Engineer: The target is a FAS1-like dehydratase domain-containing protein from Bacillaceae: MIDKKWIGAKTDWIPITVTSKQIEQFCQTIDEKNPLYLDKHAAKKAGYEDILLPPTYPILFWQRLKIPWLIGDFTMIQSEQSFSYKQTLIANKRYHCQIDLKKLRTRGKQQFIVHRLSIVDKDKLAATSDTTMVLRYTEE

The starting nanobody, numbered sequentially along its chain, is: QVQLQESGGGLVQAGGSLRLSCAVSGITFWLSVFYWYRQAPGKQRELVAIIFPFGIKNYADSAKGRFTISRDNTKNTVYLQMDNLKPEDTAVYYCNALLNGVSYWGQGTQVTVSS

This is the structural model for those sequences.
Amino acid sequence: MIDKKWIGAKTDWIPITVTSKQIEQFCQTIDEKNPLYLDKHAAKKAGYEDILLPPTYPILFWQRLKIPWLIGDFTMIQSEQSFSYKQTLIANKRYHCQIDLKKLRTRGKQQFIVHRLSIVDKDKLAATSDTTMVLRYTEE
Amino acid sequence: QVQLQESGGGLVQAGGSLRLSCAVSGITFWLSVFYWYRQAPGKQRELVAIIFPFGIKNYADSAKGRFTISRDNTKNTVYLQMDNLKPEDTAVYYCNALLNGVSYWGQGTQVTVSS
């Protein structure tokens, strides 16, 4: 189980740049065909410097982060995510991301947890994603 | 080393059901994206279903309403429940994992749907 001492803990900030090829592969896997994600010419006509990240793409940023408190054997019995964008994320631009442990509540063998993924453009907040999860621990 | 082992394939009559399993080891399971792909003889490999971390799912049009992808983080296993099977679903089904930009493939399991 996650120790309550971790409430408010933050990962390191890590650099994130998403290539056009990574976005194209993601779109292919989810059958996304919107030209704003696939065609740089279309994105530039719409006023962007490059193709966009699909709104759910930041889920994959979790894979890049080392999260020292989120370890051990658990079953994720419920999860929800919300996304909040202050700017549109685009390909080939350098961002930084971090996860912080916002809320932790333990009830029996279950923990109710809120993590926030933050994505910044230099010093400016670009987006956040809150992931609410319910973890169940079996016996050890 | 990462291992993906599919099972649960076989011969089934049209309208029947099968549940495919993909047992996974050597990878951070709860954080991985998992895919089911299939490849029919003489055709290109095509996506069937995806499950992301935290349970977000997506399906190809051919699978929507008939197939269900799921994951069990305590068993490190991904499932594909296939209902109302059709002869067109005959293929080798592959499990695939994506973690940190690296893709890992299983060896596949044959599904054959007779009319």

Analyst: Every structure and binding outcome here is a prediction, with no experiment behind it.

Engineer: Does F54L in the binder tend to improve or spoil binding?

Analyst: It spoils predicted binding badly. Phe54 in CDR2 nestles among the target's Trp62, Met76, Ser79, Gln81, Thr131 and Met133, with a backbone hydrogen bond to Ser79. With leucine, no reliable bound arrangement emerges, suggesting that this pocket needs the larger, flat ring.

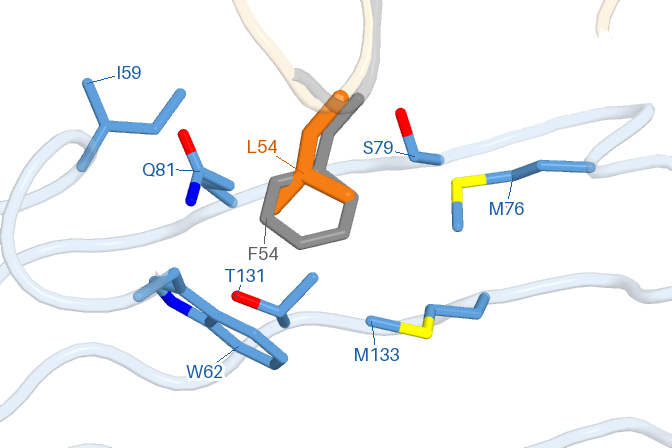
F54L is shown with the old side chain gray, the new one orange, and target residues, including Trp62, Met76 and Met133, blue. Each close-up shows one of several predicted models, with close polar atoms joined by dashes; the description keeps to bonds found in a majority of the models.

Engineer: Can I order L31Q without worrying about losing binding?

Analyst: No, binding is expected to drop sharply. Leu31 in CDR1 rests against target Trp62 and Gln63 and makes a backbone hydrogen bond to the latter. The variant cannot be placed with confidence, perhaps because a polar amide is a poor partner for the tryptophan.

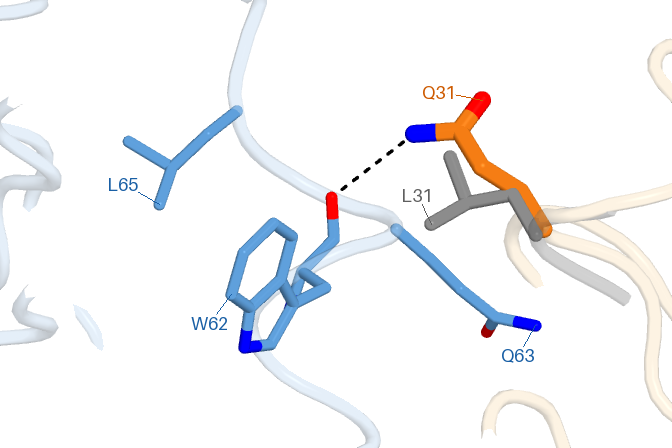
L31Q is shown with target Trp62, Gln63 and Leu65.

Engineer: Would S32H outcompete the parent sequence for the target?

Analyst: No, it is predicted to lose. Serine and histidine at this CDR1 position both only graze target Gln63, but binder Asn100 loses its backbone hydrogen bond to that residue. The bulkier ring may disturb the neighbouring loop.

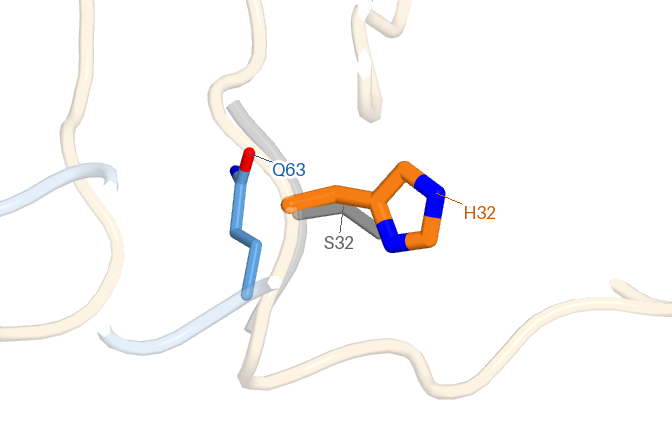
S32H is shown beside target Gln63.

Engineer: Is L31H an upgrade over the parent sequence?

Analyst: No, it's a predicted downgrade. Histidine keeps the backbone bond and packing with target Gln63 but gives up Trp62. Together with the glutamine result, this suggests that a nonpolar contact with the tryptophan matters.

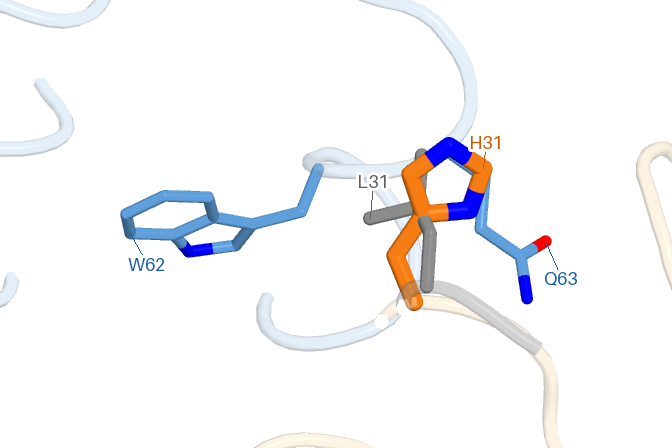
L31H is shown with target Trp62 and Gln63.

Engineer: Tell me whether N100R leaves binding better or worse.

Analyst: Better, as modelled. Asn100 in CDR3 already lies against target Gln63 and makes a backbone hydrogen bond to it. Arginine keeps both and adds a bond to Gln63's own backbone, plausibly through its longer reach and extra donors. N100R joins the parent sequence.

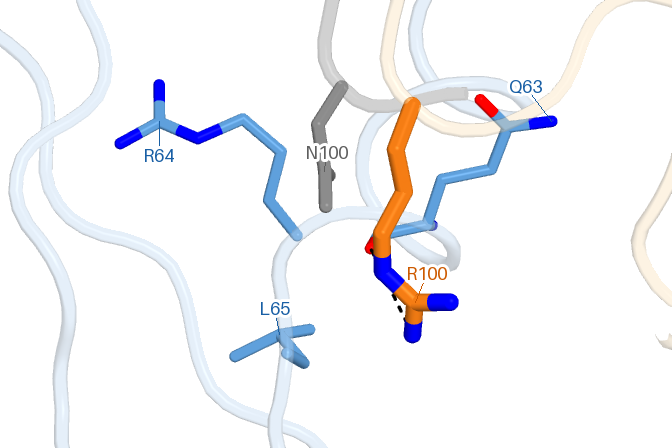
N100R is shown with target Gln63, Arg64 and Leu65.

Engineer: How does binding shift, if at all, with L99R?

Analyst: Predicted binding shifts far downward. Leu99 in CDR3 presses against target Gln63, which arginine only brushes. Gln63 also loses its packing with binder Leu31 and its backbone bonds with binder Leu98 and Arg100, so the leucine may brace this whole cluster.

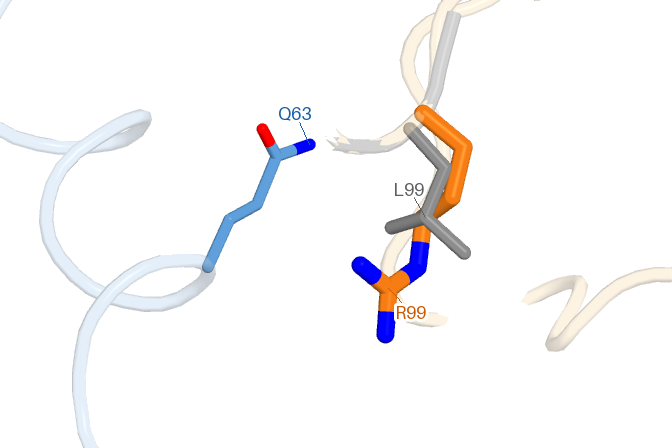
L99R is shown beside target Gln63.

Engineer: Does F54W tend to improve binding or spoil it?

Analyst: It is predicted to spoil it severely. Phenylalanine fits among target Trp62, Met76 and their neighbours, while tryptophan yields no trustworthy complex. Being aromatic seems insufficient, and the double ring may be too large.

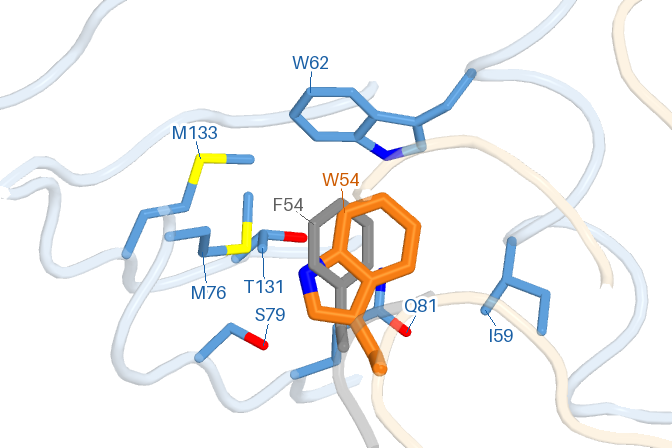
F54W is shown with target residues including Trp62, Met76 and Gln81.

Engineer: Can I order F52I without risking binding?

Analyst: No, computed binding drops. Phe52 in CDR2 covers a hydrophobic patch of target Phe26, Ile30, Ile59 and Leu60. Isoleucine holds no lasting contact, probably because it is too short to reach.

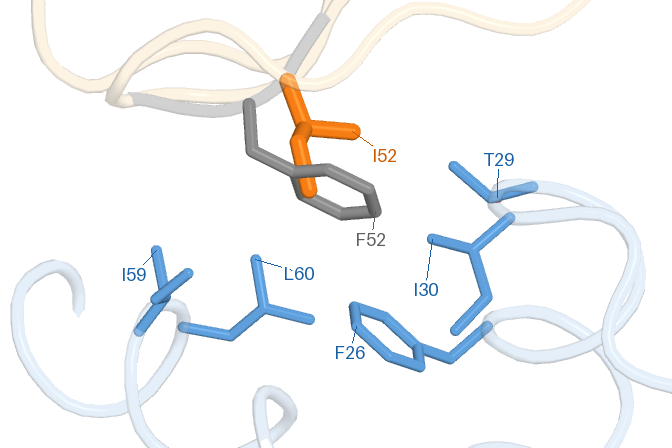
F52I is shown with target residues including Phe26, Ile30, Ile59 and Leu60.

Engineer: Would L99H outcompete the parent sequence?

Analyst: No, it is expected to lose by a wide margin. Like arginine, histidine scarcely meets target Gln63, which points to leucine's snug fit there as the thing both lack.

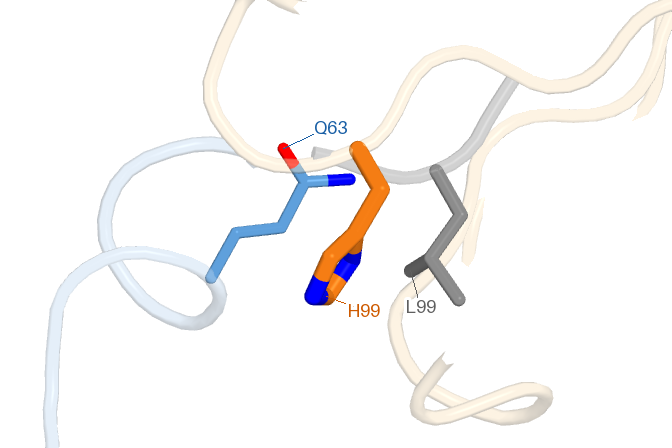
L99H is shown beside target Gln63.

Engineer: Is P53I an upgrade?

Analyst: No, it's a sideways move in the predictions. Pro53 in CDR2 contacts target Ile59. Isoleucine reaches target Trp62 as well, but with no evident benefit, so proline stays.

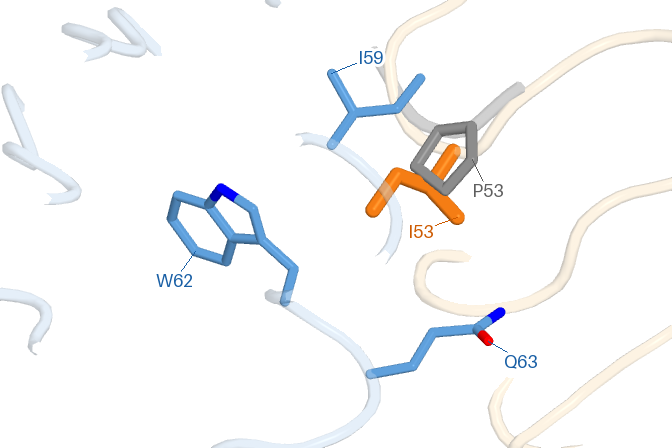
P53I is shown with target Ile59, Trp62 and Gln63.

Engineer: Tell me whether F54L binds better or worse now that the parent sequence carries Arg100.

Analyst: Far worse, by prediction. In this round leucine does settle against target Ile59, Met76, Gln81 and Thr131, but it misses the ring's contacts with Trp62, Ser79 and Met133. It appears to fill only part of the pocket.

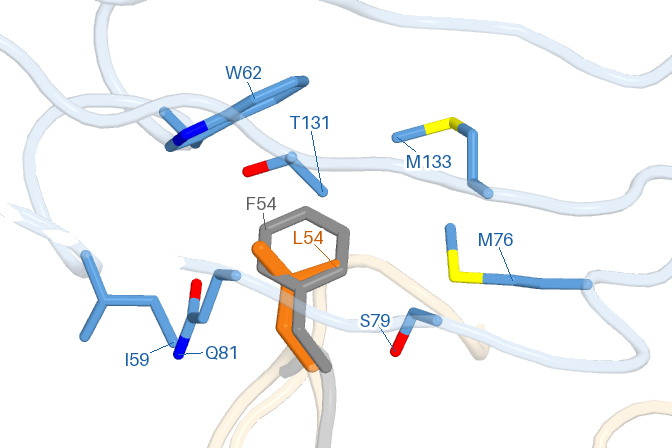
F54L is shown with target residues including Ile59, Met76, Gln81 and Thr131.

Engineer: How does binding shift with V33Q?

Analyst: Modelled binding shifts downward. Val33 in CDR1 only skims target Leu60 and Gln63, whereas glutamine leans on the first and hydrogen bonds to the second. However, binder Leu98 loses its backbone bond to Gln63, which may cost more than the new contacts bring.

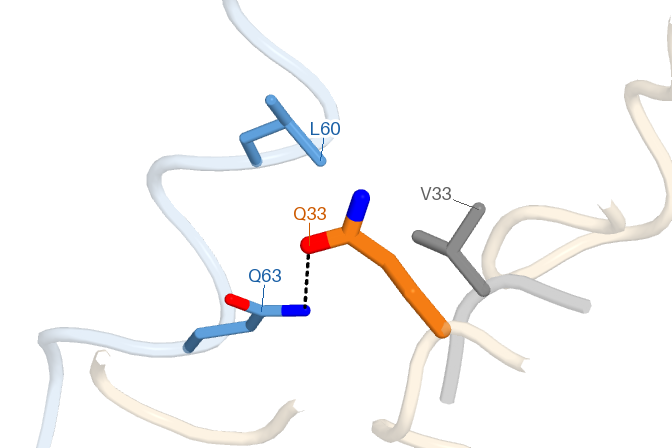
V33Q is shown with target Leu60 and Gln63.

Engineer: Would F52R tend to improve or spoil binding?

Analyst: It greatly spoils predicted binding. Phenylalanine lies on target Phe26, Ile30, Ile59 and Leu60, while arginine gives no dependable binding geometry. Burying a charge against that oily patch is probably costly.

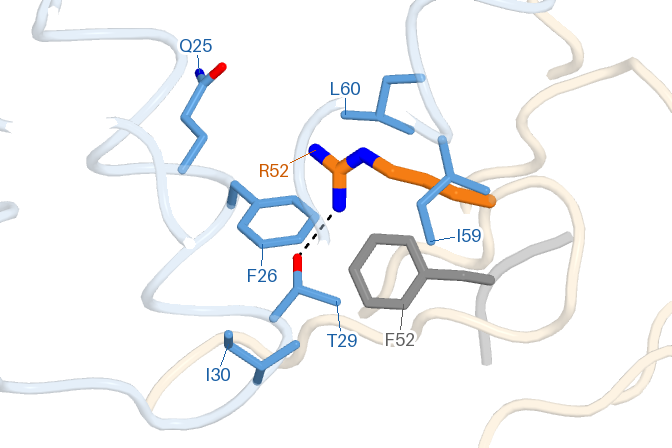
F52R is shown with target residues including Phe26, Ile30, Ile59 and Leu60.

Engineer: Can I order S103H without fear of losing binding?

Analyst: Yes, binding is expected to improve. Ser103 in CDR3 has no stable target contact, and histidine just grazes Thr29. Elsewhere, binder Tyr35 gains a hydrogen bond to target Thr29, and binder Leu47 moves from Thr29 to target Ile30. Binder Ile50 and Phe52 let go of Thr29 and Ile30, respectively. The benefit may come from this resettling more than from histidine's own contact. S103H is carried forward.

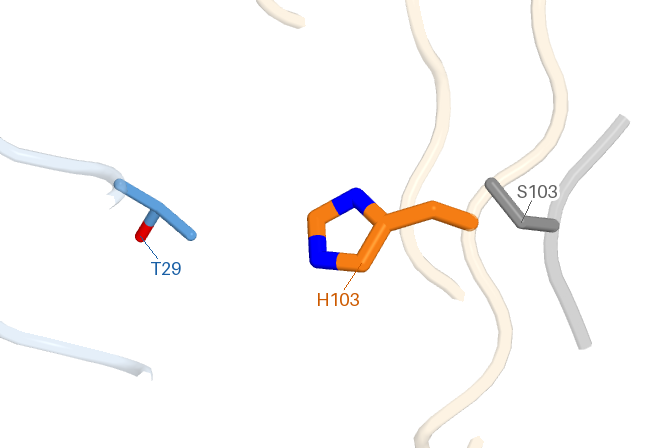
S103H is shown beside target Thr29.

Engineer: Would F54Y outcompete this parent sequence?

Analyst: No, it is predicted to lose heavily. Phenylalanine's fit among target Trp62, Met76 and Met133 gives way to a complex too uncertain to interpret. Tyrosine adds only a hydroxyl, so the pocket may lack room or a bonding partner for it.

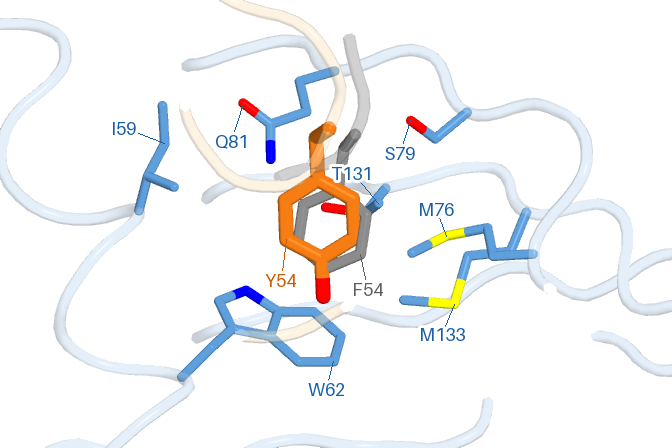
F54Y is shown with target residues including Trp62, Met76 and Met133.

Engineer: Is N58M an upgrade?

Analyst: Yes, a predicted upgrade. Asn58 in CDR2 touches target Ile30 in the starting design but has no steady contact in the current parent sequence. Methionine lies against Ile30, and its flexible, nonpolar chain probably suits that side chain. The change is kept.

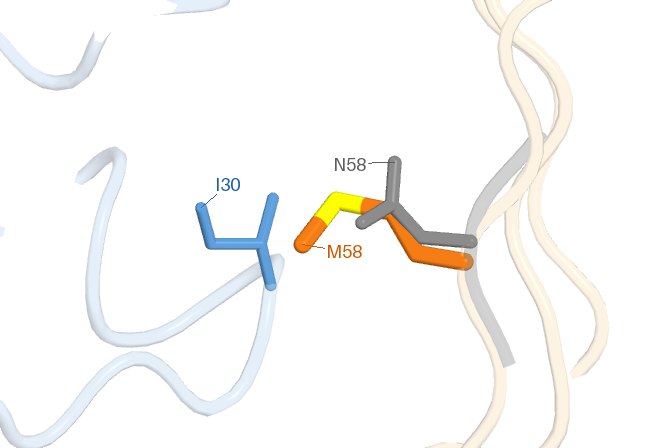
N58M is shown beside target Ile30.

Engineer: With His103 and Met58 in the binder, does F52I leave binding better or worse?

Analyst: Much worse, as computed. Phe52 now sits against target Phe26, Thr56 and Ile59, while isoleucine hardly reaches Ile59. Binder Leu47 and Ile50 gain packing with target Thr29, and binder Phe54 with Ile59, but binder Tyr35 and Tyr37 lose their hydrogen bonds to Thr29. The new packing apparently cannot make up for the losses.

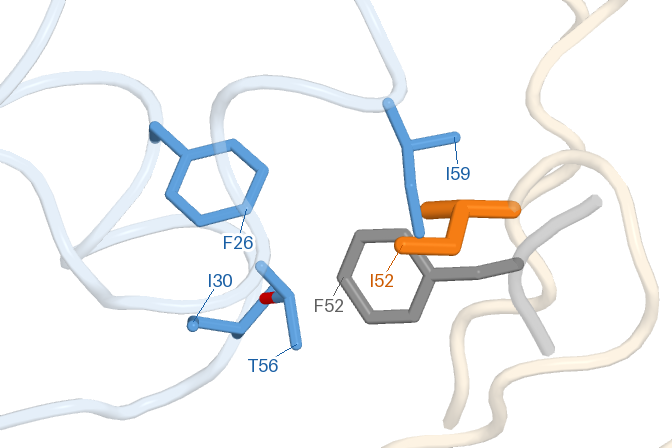
F52I is shown with target Phe26, Ile30, Thr56 and Ile59.

Engineer: Which design comes out best overall?

Analyst: N58M+N100R+S103H, which has a confidently modelled interface and is predicted to bind far better than the start: QVQLQESGGGLVQAGGSLRLSCAVSGITFWLSVFYWYRQAPGKQRELVAIIFPFGIKMYADSAKGRFTISRDNTKNTVYLQMDNLKPEDTAVYYCNALLRGVHYWGQGTQVTVSS

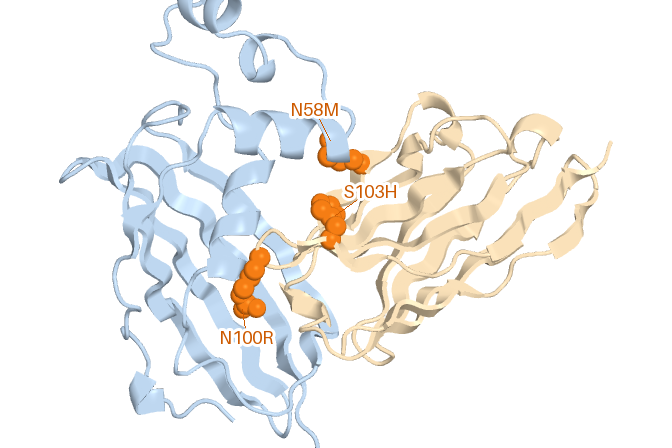
The whole final complex is shown with the target pale blue, the binder pale orange, and the side chains that differ from the start as orange spheres.

Engineer: What does this target want from a binder?

Analyst: The predictions favor two phenylalanines in CDR2. Phe54 occupies the pocket around target Trp62, Met76 and Met133, where leucine, tryptophan and tyrosine all fare far worse. Phe52 covers target Phe26 and Ile59, where shorter isoleucine and charged arginine are best avoided. Between them, position 53 tolerates isoleucine.

Around target Trp62 and Gln63, they favor leucines at binder positions 31 and 99 over the polar or charged replacements tried, and a long hydrogen bond donor, arginine, at 100. Binder Trp30 also packs against Trp62, though no round tests it. Near target Thr29 and Ile30, they favor nonpolar methionine at binder position 58 and histidine at 103, with binder Tyr35 and Tyr37 supplying hydrogen bonds.

They disfavor the larger polar side chains tried at binder positions 32 and 33. Both cost CDR3 a backbone hydrogen bond to target Gln63, and those bonds look worth protecting even when a change offers new contacts.